Antibody Fv design against a Hahella DUF2793 domain-containing protein

The target is a DUF2793 domain-containing protein from Hahella: MSARTDPNLGLNYGWSTGESGWAAGMDANLKRLGALVGLSVKGRHTSAPPATAQEGDRYLIPVNATGEWENKAGQVAVRIQNAWDYYTPQTGWLCFVEEEARLCAYTGTDWSAGVSL

The starting Fv, numbered sequentially along each chain, is: VH: DVQLQESGPSLVKPSQTLSLTCSVTGDSITRYNWSWIRKFPGNRLEYMGYVYNKDNKFYNPSLKSRISITRDTSKNQYYLDLNSVTTEDTATYYCANAAGDYWGQGTLVTVSA VL: DIVLTQSPATLSVTPGNSVSLSCRASQSVYIQLHWYQQKSHESPRLLIKYARERASGIPSRFRGRGRGTRFRLSINSVETEDFGMYFCQQILEDPLTFGGGTKLEIK

All structures and binding outcomes here are computed predictions, and none has been measured.

The first trial makes the change VL I31→R in CDR-L1, where the isoleucine rests against target E98 and E99. This is predicted to boost binding, and the variant becomes the working design. The arginine stays against E99 and hydrogen-bonds to the backbone of E98, while VL Q32 gains hydrogen bonds to target E99 and the K42 backbone. A long, positive hydrogen-bond donor probably suits this acidic loop better than a hydrocarbon.

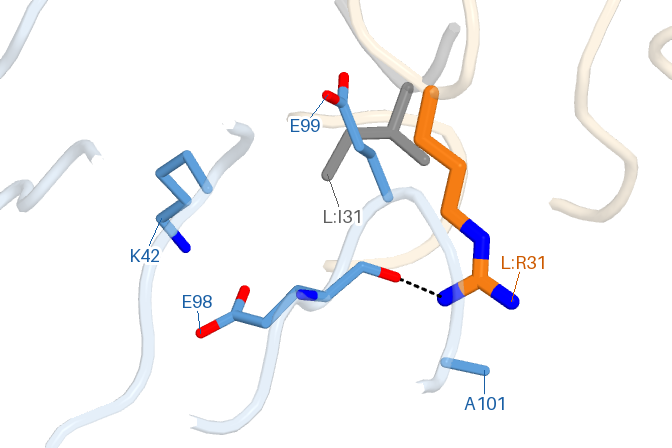
VL I31→R near target K42, E98 and E99, with the old side chain gray, the new one orange and target residues blue. Throughout, dashed lines are the polar contacts of just the one model drawn; only those that persist from model to model count as bonds in the text.

The next trial combines VL Y30→S and VL R31→K. The tyrosine lies against target H45 and E99, beside the arginine's backbone bond to E98. The variant ranks far lower and is dropped, with no reliable placement on the target. Serine gives up the ring and lysine has fewer hydrogen-bond donors, so either could be responsible.

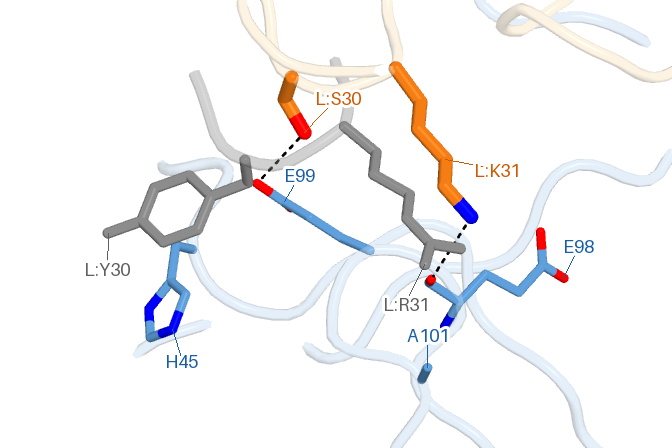
VL Y30→S and R31→K near target H45, E98 and E99.

VH D55→G alters a CDR-H2 residue with no lasting target contact, while VL R31→L replaces the arginine at target E98 and E99. Together they are predicted to diminish binding and are not kept. Leucine touches both glutamates but cannot make the backbone hydrogen bond, a plausible cost. Other contacts shift too, including a new salt bridge from VH K54 to target E68.

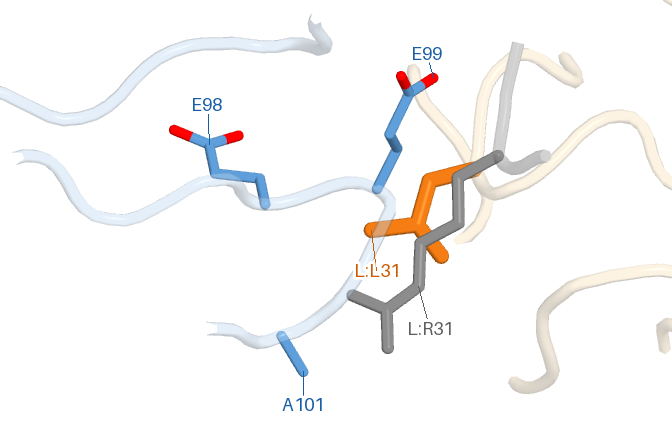
VL R31→L near target E98 and E99.

VL Y50→N is tried with VL L92→I. The CDR-L2 tyrosine sits against target K42 and D57 and hydrogen-bonds to D57 and Y59, while the CDR-L3 leucine grazes target H45 and T46. Ranking far lower, the pair is discarded. Its binding position is uncertain. Losing the well-engaged ring seems the likelier cause, though neither change is tested alone.

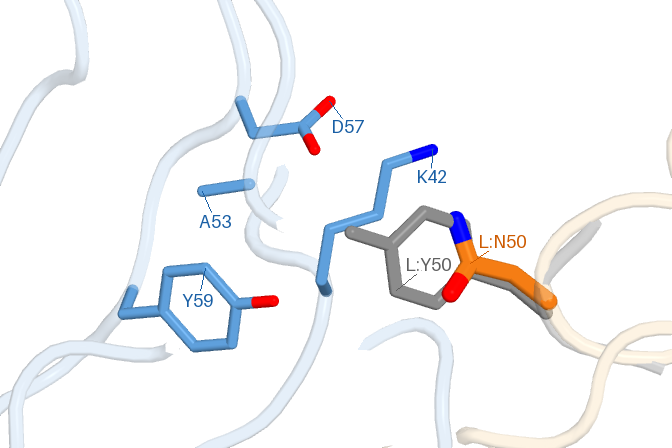
VL Y50→N near target K42, D57 and Y59, with the variant laid onto the earlier design's pose.

On the other chain, VH R31→T and VH Y50→H replace a CDR-H1 arginine that brushes target N82 and a CDR-H2 tyrosine resting on target A51. The result ranks higher and becomes the working design. Both new residues keep the old contacts. VH Y52 now reaches target A51 and hydrogen-bonds to the P49 backbone, and VH N53 meets target N82. Smaller side chains may let CDR-H2 settle closer, but the credit cannot be divided.

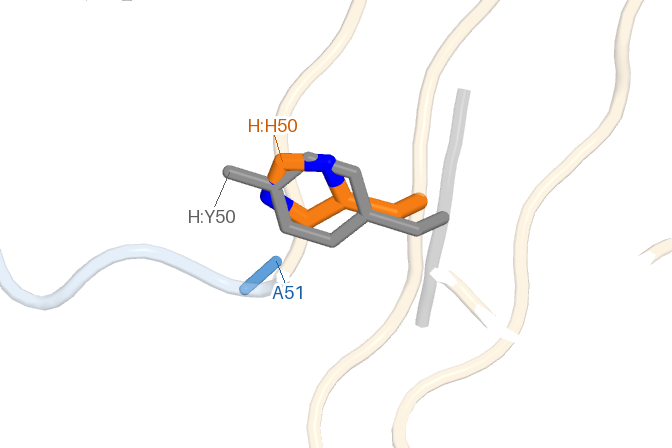
VH Y50→H beside target A51.

VH Y32→T and VH A99→S follow. The tyrosine only skims target N82, and the CDR-H3 alanine nestles against target T52 and Q54. These changes are predicted to diminish binding sharply, so the working design stands. The threonine's backbone hydrogen-bonds to N82, but the serine loses T52, and VH Y52 and N53 lose their recent contacts. The ring may support the neighboring loop, or serine may fit poorly.

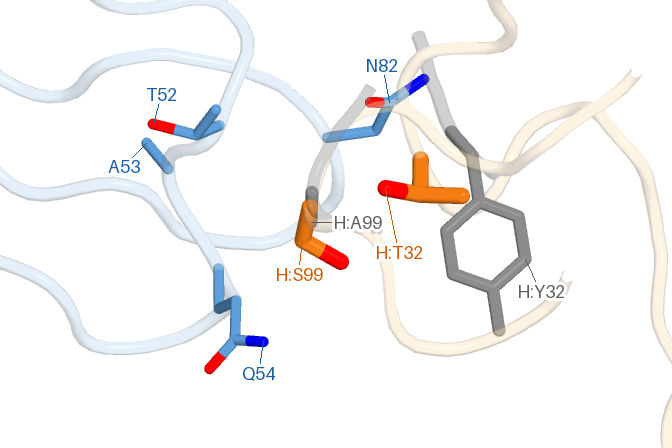
VH Y32→T and A99→S near target T52, Q54 and N82.

VL L92→F enlarges a leucine that now lies against target H45. It ranks lower and is set aside. Phenylalanine touches the same histidine, so the contacts do not explain the decline.

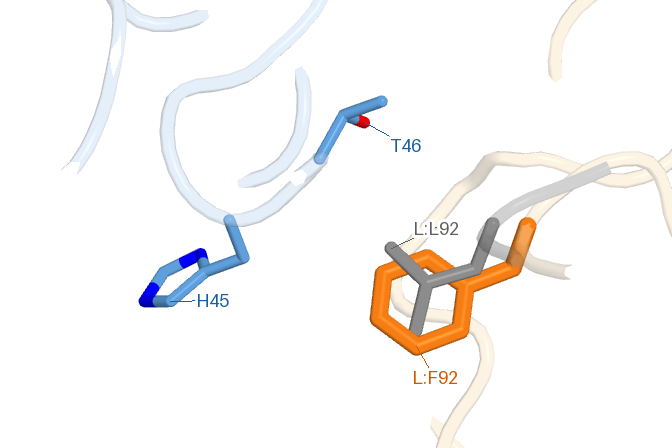
VL L92→F near target H45 and T46.

In CDR-H3, VH A98→V replaces an alanine in contact with target A51. The change is predicted to diminish binding greatly and is dropped. The antibody no longer has a well-defined position on the target, which suggests too little room here for a branched side chain.

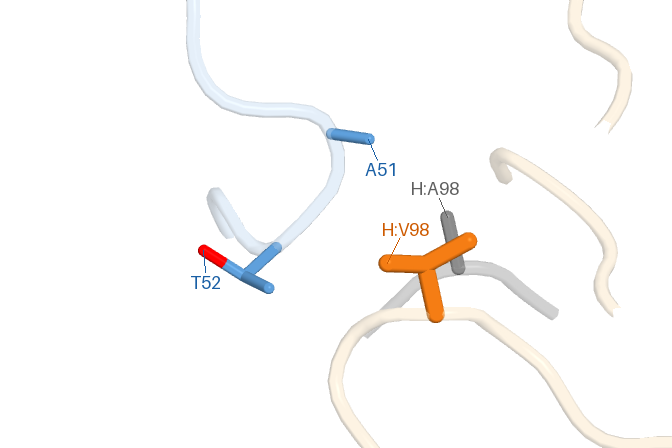
VH A98→V near target A51 and T52.

Another trial pairs VH H50→Y, at target A51, with VL R31→L, at target E98 and E99. It ranks far lower, and both earlier residues stay. The tyrosine still meets A51 and the leucine E99, but the E98 backbone bond disappears, as do the contacts of VH Y52 and N53. Those VH losses fit the idea that histidine helps seat CDR-H2, although the leucine may contribute.

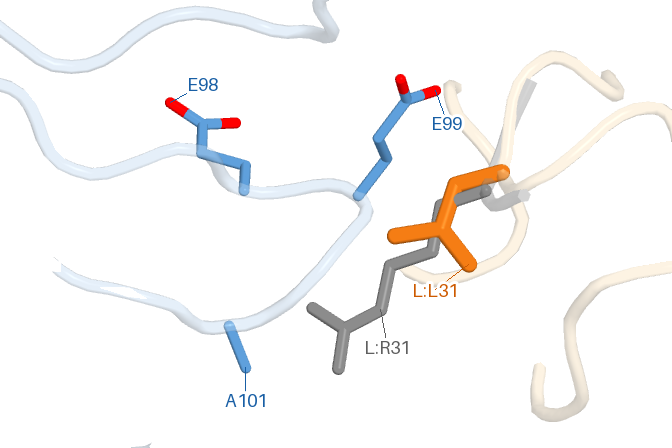
VL R31→L beside target E98 and E99.

VH T30→S and VH Y32→V both fall in CDR-H1, where the threonine's backbone hydrogen-bonds to target N82 and the tyrosine lightly touches it. The pair is predicted to diminish binding severely and is not carried forward. The N82 contacts survive, yet VH Y52 lets go of target P49 and A51. This happens with both replacements of VH Y32, hinting at a structural role, though each comes with another change.

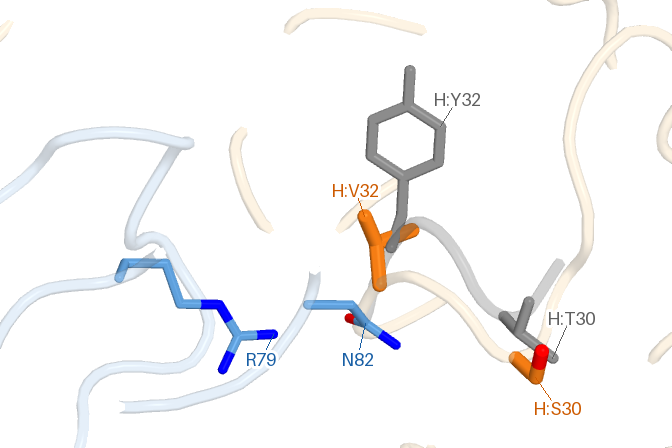
VH T30→S and Y32→V near target R79 and N82.

VL L96→N puts an amide in place of a CDR-L3 leucine that grazes target T52. The variant ranks lower and is left behind. The faint contact remains, while VH N33 gains a hydrogen bond to target R79 and VH N53 loses target N82. The contacts offer no clear explanation.

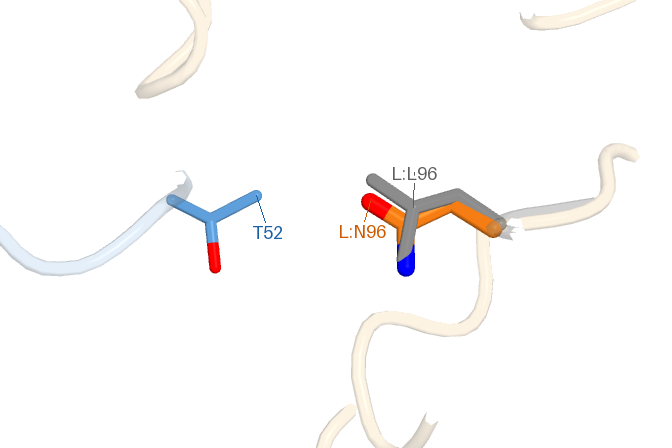
VL L96→N beside target T52.

VL Y30→L replaces the ring lying against target H45 and E99. This single change is predicted to diminish binding steeply, and the tyrosine stays. No dependable bound arrangement emerges. Hydrophobicity alone appears insufficient, and the site probably needs tyrosine's broad, flat shape.

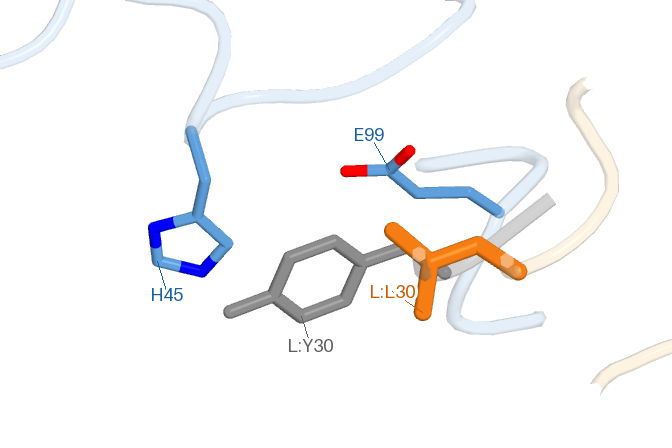
VL Y30→L near target H45 and E99.

VL Y50→R and VL L92→K add positive charges in place of the tyrosine at target K42, D57 and Y59 and the leucine at target H45. The combination ranks far lower and is discarded. Arginine forms a salt bridge with D57 and hydrogen-bonds to Y59, but sits close to the positive K42, which loses its salt bridge to VL E53. The lysine only brushes H45. Repulsion near K42 may outweigh the new ion pair.

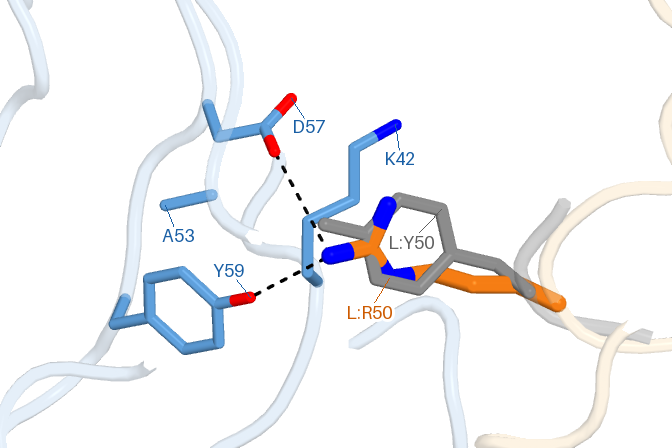
VL Y50→R near target K42, D57 and Y59.

VH D55→G returns, this time with VL Y50→F. The aspartate has no stable target contact, and the tyrosine hydrogen-bonds to target D57 and Y59. The pair is predicted to boost binding and becomes the working design. Phenylalanine keeps only the K42 contact, so the hydroxyl appears dispensable. VH N53 now hydrogen-bonds to target R79 and the N82 backbone, while VH T30 releases N82. Glycine may help CDR-H2 adjust, as the N53 bond to N82 also appears in its earlier trial, but neither change is isolated.

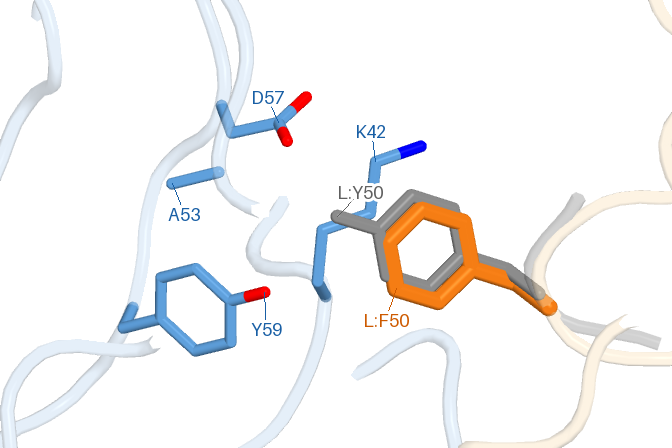
VL Y50→F near target K42, D57 and Y59.

VH Y52→T and VL Q32→A shorten the tyrosine at target P49 and A51 and the glutamine bonded to target K42 and E99. The variant ranks lower and is not adopted. Neither replacement keeps a steady hold on the target, probably because both are too short.

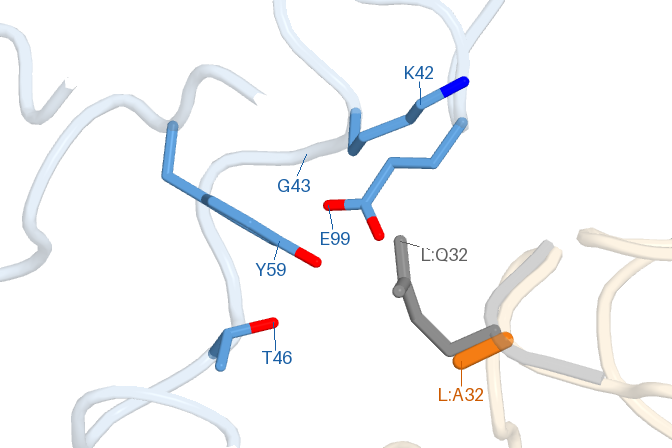
VL Q32→A near target K42 and E99.

VH D101→L removes a CDR-H3 hydrogen bond to target Q54, and VL Y30→R replaces the ring at target H45 and E99. This is predicted to diminish binding heavily, and neither is kept. Leucine merely rests against Q54, while arginine hydrogen-bonds to H45 and forms salt bridges with target E99 and E100. These attractive contacts apparently cannot compensate for the lost ring, the lost aspartate, or both.

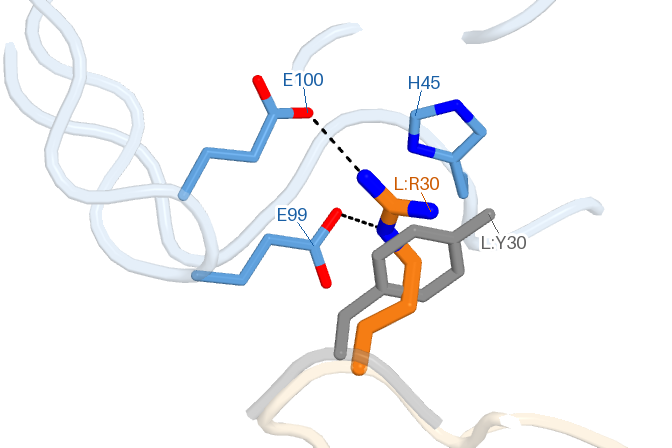
VL Y30→R near target H45, E99 and E100.

VH T31→L and VL F50→L replace a threonine skimming target N82 and the ring against target K42. They rank lower, leaving the working design as it is. Both leucines retain those contacts, so the cause is unclear, though a flat ring may cover the lysine better.

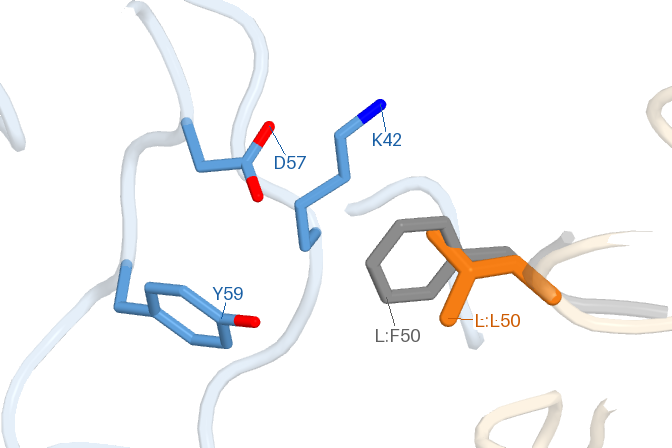
VL F50→L near target K42, D57 and Y59.

VH T31→P accompanies VH N33→Y. The threonine is marginal at target N82, while the asparagine touches target A51 and hydrogen-bonds to its backbone. The pair is predicted to diminish binding and is dropped. Proline leaves the target, and tyrosine touches A51 without the hydrogen bond. VH Y52 loses its contacts and VH N53 its bond to target R79, suggesting crowding or a distorted CDR-H1.

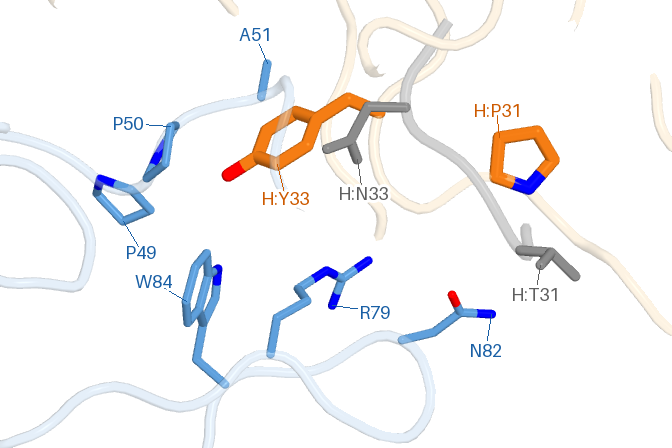
VH T31→P and N33→Y near target P49, A51, R79 and N82.

The best design overall carries VH R31→T, Y50→H and D55→G with VL I31→R and Y50→F. It ranks far higher than the start and has a confidently predicted interface: VH: DVQLQESGPSLVKPSQTLSLTCSVTGDSITTYNWSWIRKFPGNRLEYMGHVYNKGNKFYNPSLKSRISITRDTSKNQYYLDLNSVTTEDTATYYCANAAGDYWGQGTLVTVSA VL: DIVLTQSPATLSVTPGNSVSLSCRASQSVYRQLHWYQQKSHESPRLLIKFARERASGIPSRFRGRGRGTRFRLSINSVETEDFGMYFCQQILEDPLTFGGGTKLEIK

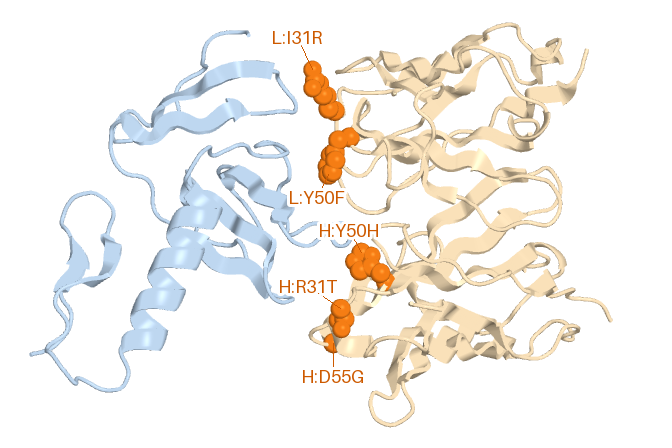
The final complex, with the target pale blue, the binder pale orange and side chains that differ from the start as orange spheres.

Along target H45, E98 and E99, the predictions favor tyrosine at VL 30, arginine at VL 31, glutamine at VL 32 and leucine at VL 92. At target K42 they favor a neutral aromatic ring at VL 50, with VL E53 supplying the salt bridge.

Around target P49 to Q54, they favor a close fit from alanines at VH 98 and 99, histidine at VH 50, and hydrogen bonds from VH N33, Y52 and D101. VH N53 and K54 extend the interface to target R79, N82 and E68, in a design with threonine at VH 31 and glycine at VH 55. Many of these preferences rest on paired changes.

The clearest things to avoid are leucine in place of VL Y30 and added bulk at VH 98. Positive charge beside target K42 also looks risky, as does replacing VH Y32 or VL L96, however little they touch the target.